# Mutating a nanobody against an archaeal DUF424 family protein

The target is a DUF424 family protein from Archaea, or possibly one domain of it: MYVKIHPSGEKEVVAICDEVLIGKKLTQGELELNISESFYKGDKKSVEEVKEIMLASKNLNLVGEETIALAINLKILDKENIIEVCGVEHAQLFSN

The starting nanobody, numbered sequentially along the chain: EVQLVESGGGLVQAGGSLRLSCVASGIDVLTNPLAWYRQPPGNERDWVATIQLTLISRADSVKGRFTVSRDNAKNTLYLQMNSLEPEDTATYYCWDDNNKIWGQGTLVTVSS

Modelled complex:
Amino acid sequence: MYVKIHPSGEKEVVAICDEVLIGKKLTQGELELNISESFYKGDKKSVEEVKEIMLASKNLNLVGEETIALAINLKILDKENIIEVCGVEHAQLFSN
Amino acid sequence: EVQLVESGGGLVQAGGSLRLSCVASGIDVLTNPLAWYRQPPGNERDWVATIQLTLISRADSVKGRFTVSRDNAKNTLYLQMNSLEPEDTATYYCWDDNNKIWGQGTLVTVSS
């Protein structure tokens, strides 16, 4: 999985994406999900590294079946908060 | 204090293009969902598009013609409008639903 950290003021957003999805631009109905290299193609991380990052992060942007499954397994993401665009799962998690 | 300032409106011929800007202050455009709305003369405000991080949604009436983007370094939201039609004539507003803040709007007039 790729992990990329985006600083935003005093906050950060951690983008986590399944590797095979990088570069895809998906459109379904009113929704567009752009899985751009600039936002998602960060450092490759192992599953164990990604789990640690997910638990330590307040703001997550998650794309892909493998990435979403990890977040559900860690109980930080509810299935009802997952959207799907062209068969690709996406969720955004925000903590204050 | 949260402020949204739109710009880039003007008069354009049908088939033309414009890019609108919404400069935000007091919020971060990366983490705060923002939307474009438009108000045609004599009508209510209609939703045009929303951007939240990498997820964009757009009204069917503008799909394929309008593109939403942002520049995080400038804290600015953009609306690229292509293939403009007279029916796109409206005042365009930037909206922050979290803080319930509208911009002042920028007028777009599309002539036939």
């Amino acid at each position: 999985m790729y992990v990329k950290i985006h600083p935003s003021g005093e906050k950060e957003v951690v983008a986590i994406c399944d590797e095979v999805l990088i570069g895809k631009k998906l459109t379904q109905g009113e929704l567009e999900l752009n899985i751009s290299e600039s936002f998602y193609k960060g450092d490759k991380k192992s599953v164990e590294e990604v789990k640690e990052i997910m638990l330590a992060s307040k703001n997550l942007n998650l794309v892909g079946e493998e990435t979403i499954a990890l977040a559900i397994n860690l109980k930080i993401l509810d299935k009802e908060n997952i959207i799907e665009v062209c068969g690709v799962e996406h969720a955004q998690l925000f903590s204050n | 204090e949260v402020q949204l300032v739109e710009s880039g409106g003007g008069l354009v011929q049908a088939g033309g293009s414009l890019r609108l800007s919404c400069v935000a202050s007091g919020i971060d455009v990366l983490t705060n969902p923002l939307a474009w709305y438009r108000q045609p003369p004599g009508n209510e405000r209609d939703w045009v598009a929303t951007i939240q991080l990498t997820l964009i949604s757009r009204a069917d009436s503008v799909k394929g013609r309008f593109t939403v983007s942002r520049d995080n370094a400038k804290n600015t939201l953009y609306l690229q409008m292509n293939s403009l039609e007279p029916e796109d004539t409206a005042t365009y507003y930037c909206w922050d639903d979290n803080n319930k803040i509208w911009g002042q709007g920028t007028l777009v007039t599309v002539s036939s």

Every structure and every effect on binding described here was computed, and none was measured.

1. The first mutant was T31→D, in CDR1, where the threonine only grazed the target's S8, V13 and F94. Computed binding went down. The mutant could not be placed on the target with confidence, so there were no new contacts to inspect. A charge beside the nonpolar V13 and F94 may have been costly in this version of the loop, but that is a guess. The starting design remained the incumbent, the best so far and the parent of the next mutant.

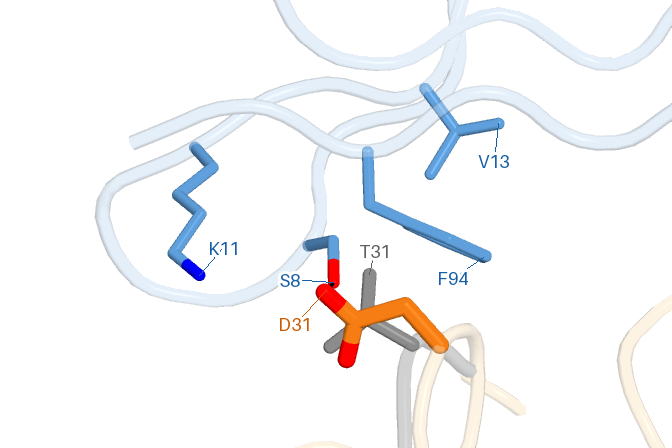
T31→D near the target's S8, K11, V13 and F94, with the old side chain in gray, the new one in orange and target residues in blue. Throughout, dashed lines are the polar contacts of just the one model drawn; the text counts only contacts that most of the models share.

2. L30→F + T31→P changed two neighbours in CDR1. The leucine had rested on the target's S8 and V13, while the threonine made only its glancing contacts. The modelled interface improved, and this mutant became the incumbent. F30 lay against the target's H6, S8 and F39, with a backbone hydrogen bond to S8, and P31 sat on V13. In CDR2, L55 picked up the target's L33, while Q52 lost F94 and L53 lost Q92. The phenyl ring plausibly reached aromatic partners that leucine could not, and proline may have stiffened the loop, but the credit cannot be divided between them.

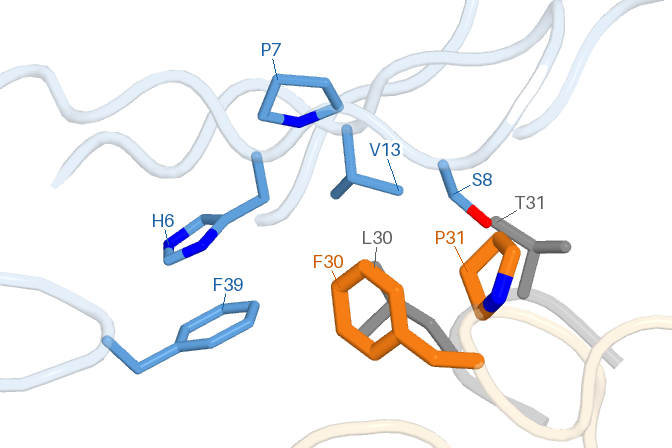
L30→F + T31→P with the target's H6, P7, S8, V13 and F39.

3. D28→I replaced a CDR1 aspartate that, in the incumbent, just brushed the target's S8 and G9. The mutation was predicted to be helpful and was carried forward. Isoleucine touched those two residues just as lightly. The binder's P31 gained contact with the target's F94, but F30 lost H6, F39 and its hydrogen bond to S8. These contacts do not explain the gain.

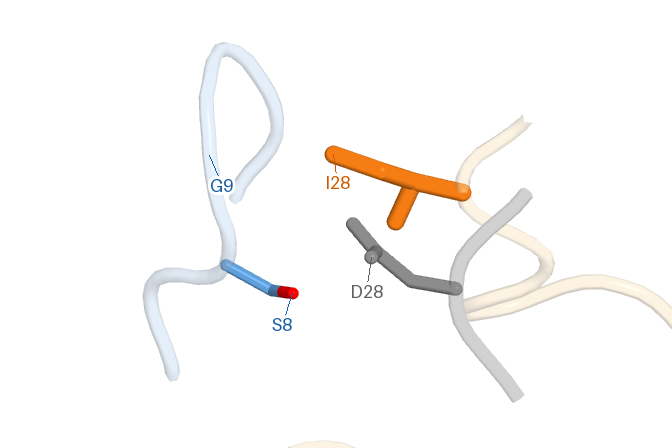
D28→I beside the target's S8 and G9.

4. L55→G removed a CDR2 side chain that nestled against the target's L33, I83 and H90. Predicted binding was much weaker, and the incumbent stayed. No reliable complex emerged. Those target residues offer a largely hydrophobic seat for a leucine, so glycine probably left it empty while also making the loop more flexible.

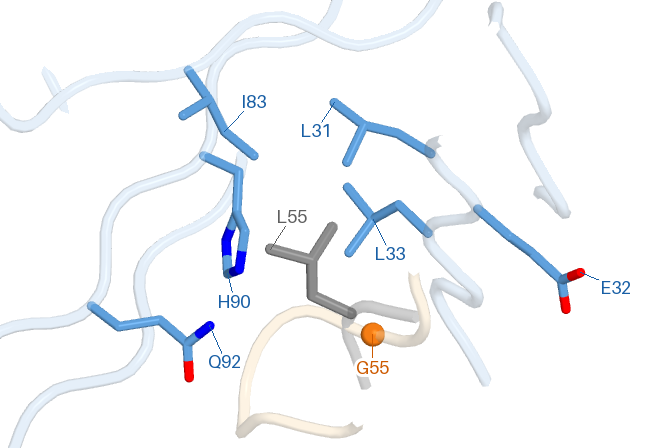
L55→G overlaid on the incumbent's pose, among the target's L31, E32, L33, I83, H90 and Q92.

5. F30→K + P31→T came next. In the incumbent, F30 leaned on the target's S8 and V13, and P31 on V13 and F94. The pair was predicted to be strongly deleterious and was dropped. The model found no convincing way to dock it. Putting a charge in place of a ring near V13 is one likely cost, and losing proline's rigidity is another, though this mutant could not separate them.

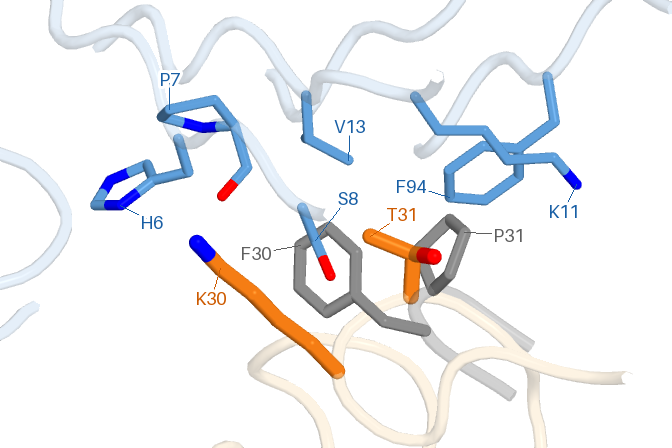
F30→K + P31→T overlaid on the incumbent's pose, with the target's H6, P7, S8, K11, V13 and F94.

6. P31→D exchanged the proline lying on the target's V13 and F94 for an acid. This was predicted to be neutral, so the incumbent kept its proline. D31 touched and hydrogen-bonded to the target's S8 and formed a salt bridge with K11, while the binder's F30 regained H6 and F39. The new contacts may have roughly paid for the lost nonpolar ones. Aspartate here had been predicted to be harmful in the first mutant, which suggests that its effect depends on the surrounding residues.

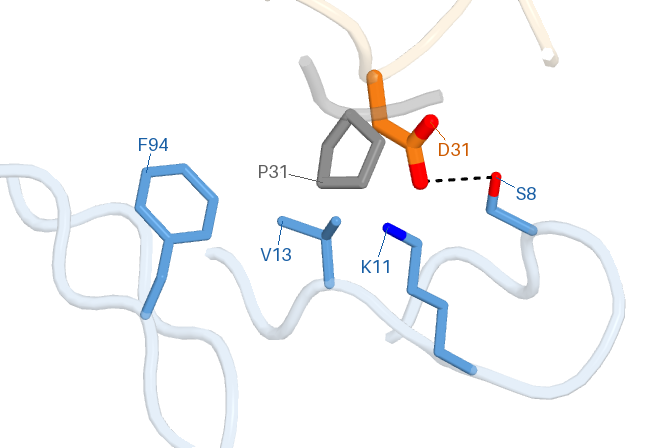
P31→D with the target's S8, K11, V13 and F94.

7. I56→K altered a CDR2 residue whose backbone was hydrogen-bonded to the backbone of the target's E32. The modelled interface deteriorated, and the mutation was not kept. The backbone bond survived, and lysine lay against E32 without forming a salt bridge. Meanwhile the binder's L53 lost the target's V13. E32 lies in a strand, and beta-branched isoleucine favors the extended shape needed to pair with one, so lysine may have supported that shape less well.

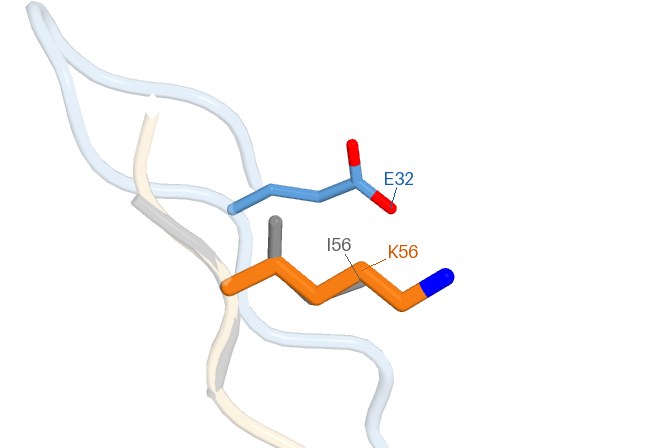
I56→K next to the target's E32.

8. F30→N + L55→F changed both CDR1 and CDR2. F30 had been in contact with the target's S8 and V13, and L55 with L33, I83 and H90. Computed binding fell sharply, leaving the incumbent in place. The mutant had no trustworthy pose. Asparagine may have been too small and polar for position 30, or phenylalanine too bulky for the leucine's seat, and either could account for the result.

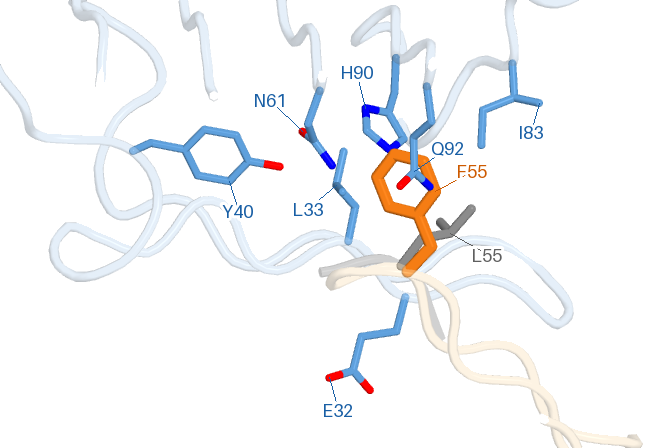
L55→F overlaid on the incumbent's pose, with the target's E32, L33, Y40, N61, I83, H90 and Q92.

9. P33→K involved a CDR1 proline that had no consistent contact with the target. Predicted binding was essentially unchanged, and the mutation was not adopted. The lysine found no steady partner either. Nearby, the binder's F30 gained the target's H6 and P31 lost V13. The position probably tolerated the change because it lies outside the contact surface.

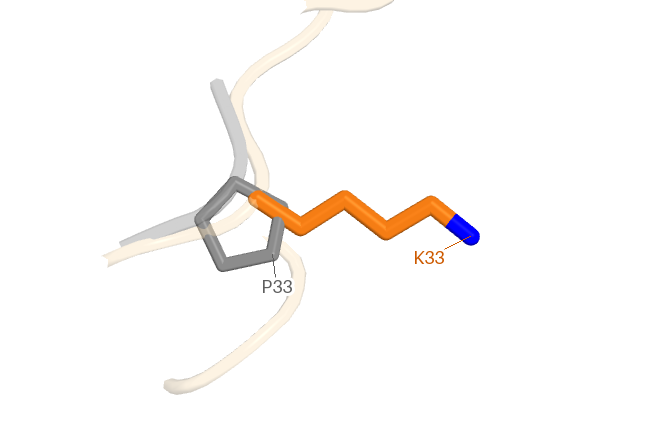
P33→K, with no target residue close enough to be drawn.

10. L55→A shortened the leucine on the target's L33, I83 and H90 to a methyl group. It was predicted to be very harmful, and the incumbent stood. As with glycine, no dependable binding mode was found. Alanine does not give the backbone glycine's extra freedom, so the two results together point to the missing hydrophobic bulk as the likely cause.

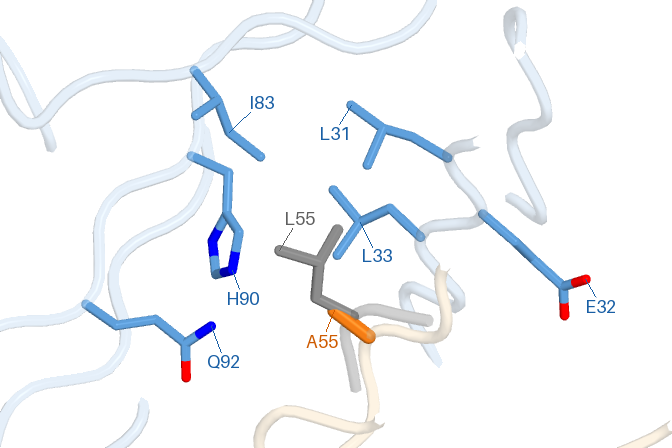
L55→A overlaid on the incumbent's pose, among the target's L31, E32, L33, I83, H90 and Q92.

11. P31→D + N99→T combined replacement of the proline on the target's V13 and F94 with a change in CDR3, where N99 had no lasting target contact. The combination was predicted to be harmless but no better, and neither mutation was retained. D31 hydrogen-bonded to the target's S8, this time without the K11 salt bridge, and T99 remained uninvolved. The binder's F30 gained H6 and F39, while L53 lost V13. Since P31→D alone had fared the same, position 99 appeared to matter little.

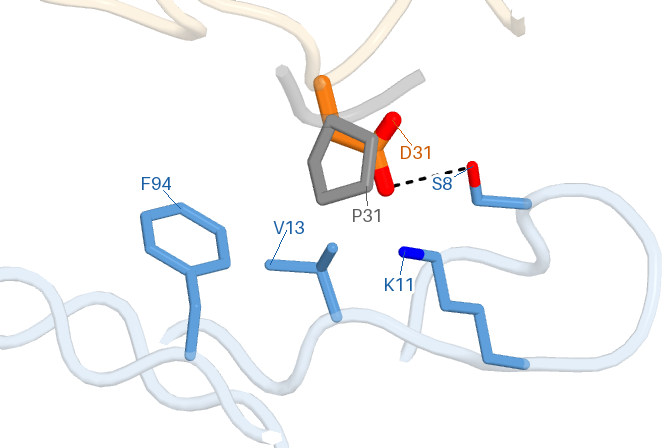
P31→D with the target's S8, K11, V13 and F94.

12. L53→Q swapped a CDR2 leucine that touched the target's V13, F39, N61 and F94. Computed binding went up, making this the new incumbent. Q53 still lay on V13, now also touched Q92, and hydrogen-bonded to both N61 and Q92 of the target. The binder's F30 recovered H6, F39 and its backbone bond to S8. The site mixes nonpolar side chains with amides, and glutamine probably suited it because its methylenes can pack while its tip makes hydrogen bonds that leucine cannot.

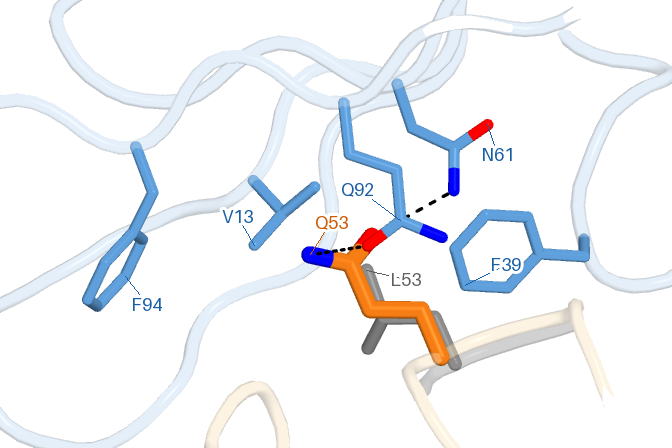
L53→Q among the target's V13, F39, N61, Q92 and F94.

13. P31→D was then made in the Q53 background, where the proline rested on the target's V13. Predicted binding was far weaker, so proline stayed. D31 only skimmed the target's K11, V13 and N59, and the binder's F30 lost H6 along with both its packing and its hydrogen bond at S8. Proline may have been holding F30 in its better-connected arrangement, and here the aspartate offered nothing in return. A mutation that is neutral in one parent need not be neutral in the next.

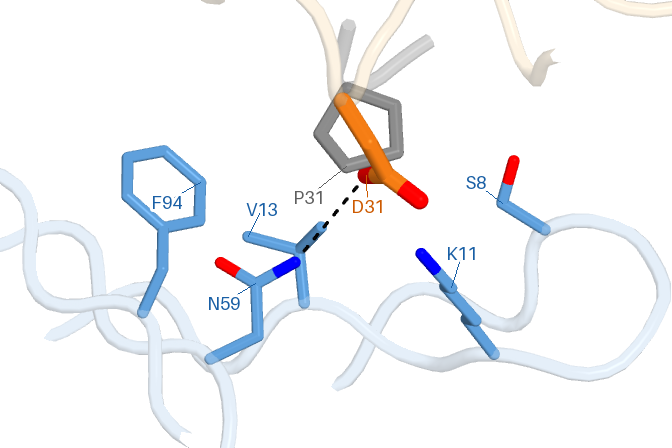
P31→D with the target's S8, K11, V13, N59 and F94.

14. I56→G stripped the side chain from the residue whose backbone paired with the target's E32. The modelled interface deteriorated badly, and the incumbent was unchanged. The backbone bond again persisted, but the binder's Q52 and Q53 each lost a hydrogen bond to the target's Q92, and framework W47 came off E30. New contacts of Q53 with F39, L55 with L33 and K63 with G29 evidently did not compensate. Taken with the lysine result, this suggests that isoleucine helps shape CDR2 so that its neighbours can reach their partners.

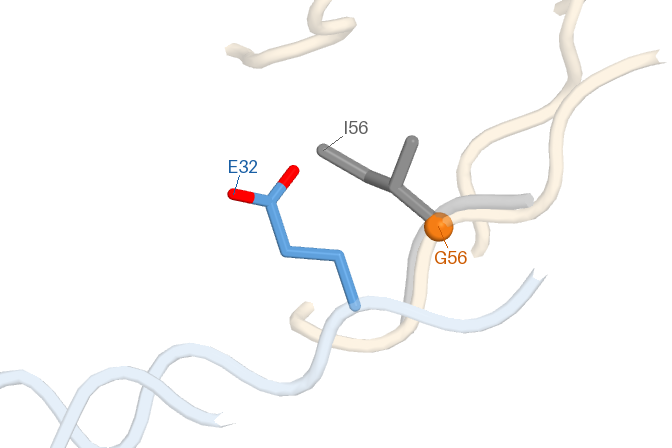
I56→G next to the target's E32.

15. F30→Y added a hydroxyl to the ring that lay against the target's H6, S8, V13 and F39, at a residue also hydrogen-bonded through its backbone to S8. The mutation was predicted to be deleterious and was set aside. Y30 kept only its packing on S8, and the binder's P31 lost V13. There may have been no room or no partner for the hydroxyl, forcing the ring to shift. Being aromatic was apparently not sufficient.

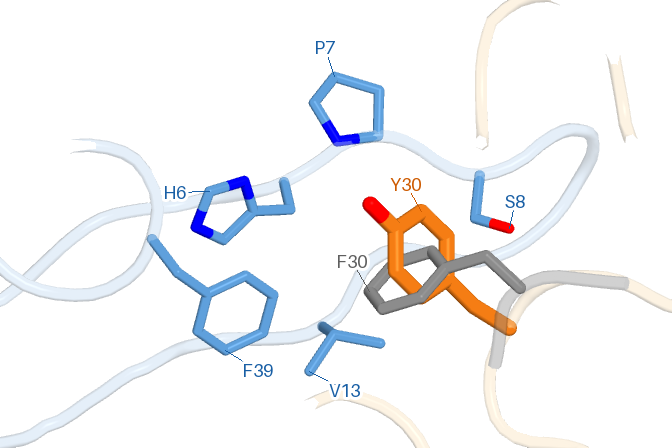
F30→Y with the target's H6, P7, S8, V13 and F39.

16. P31→D + S57→A replaced the proline on the target's V13 and a CDR2 serine that made only faint contact with the target's E30 and L31. Computed binding went down steeply, and both mutations were discarded. D31 hydrogen-bonded to the target's S8, but the binder's F30 again lost H6 and both of its interactions with S8. A57 was as peripheral as the serine. P31→D alone had caused a similar drop in this parent, so it was the likely culprit, and the effect of S57→A remained unclear.

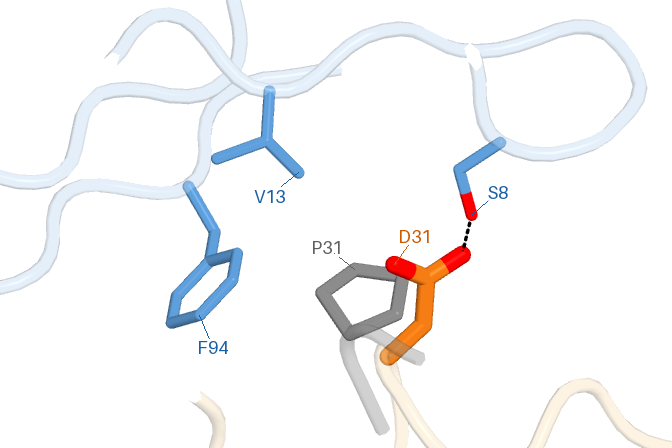
P31→D with the target's S8, V13 and F94.

17. R58→L changed a CDR2 arginine that formed a salt bridge with the target's E32 and a backbone-to-backbone hydrogen bond with E30. Predicted binding was weaker, and the arginine was retained. Leucine preserved the backbone bond but could not make the salt bridge. With two target glutamates so close, the loss of the positive charge is the simplest explanation.

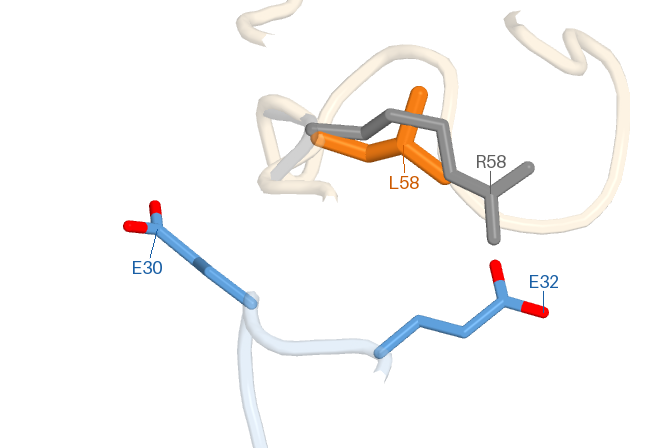
R58→L beside the target's E30 and E32.

The best design overall was mutant 12, carrying D28→I + L30→F + T31→P + L53→Q. Its predicted binding was much stronger than that of the starting nanobody, although confidence in the modelled interface was only moderate.

Its sequence: EVQLVESGGGLVQAGGSLRLSCVASGIIVFPNPLAWYRQPPGNERDWVATIQQTLISRADSVKGRFTVSRDNAKNTLYLQMNSLEPEDTATYYCWDDNNKIWGQGTLVTVSS

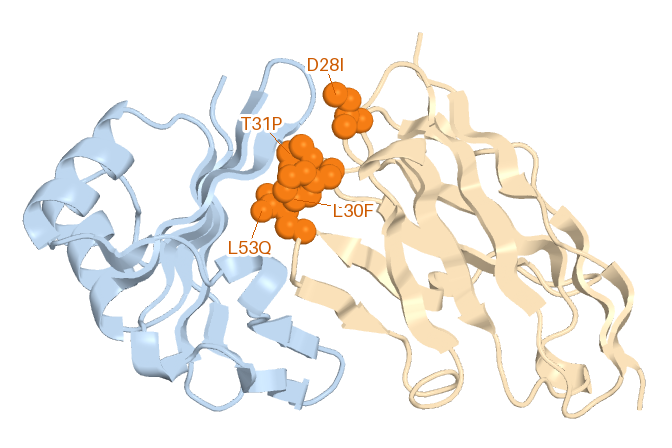
The whole final complex, with the target in pale blue, the binder in pale orange and the side chains that differ from the start as orange spheres.

For this target, the predictions favor an interface carried mainly by CDR2. Binder position 55 calls for a leucine-sized hydrophobic side chain against the target's I83 and H90. At 53, glutamine is favored for hydrogen bonding to the target's N61 and Q92. Positions 56 and 58 pair through their backbones with the target's E32 and E30, and their side chains matter too: beta-branched isoleucine at 56, and arginine at 58 for the salt bridge to E32. The binder's Q52 on Q92, T54 on F39, Y40 and N61, W47 on E30 and K63 near G29 also made contacts but were never varied. Nor was the binder's D60, whose charge sat close to the like charge of the target's E30.

In CDR1, the predictions favor phenylalanine at 30, against the target's H6, S8, V13 and F39, with proline at 31 on V13. Isoleucine was preferred to aspartate at 28 for no evident reason, while the changes at 33 and 99 made little difference.

They argue against shrinking L55, putting glycine or lysine at 56, removing the charge at 58, and using tyrosine at 30. Lysine or asparagine at 30 and phenylalanine at 55 are suspect as well, though each appeared only in a double mutant. Aspartate at 31 is best avoided, since it was at best neutral and, once Q53 was present, was predicted to be very harmful.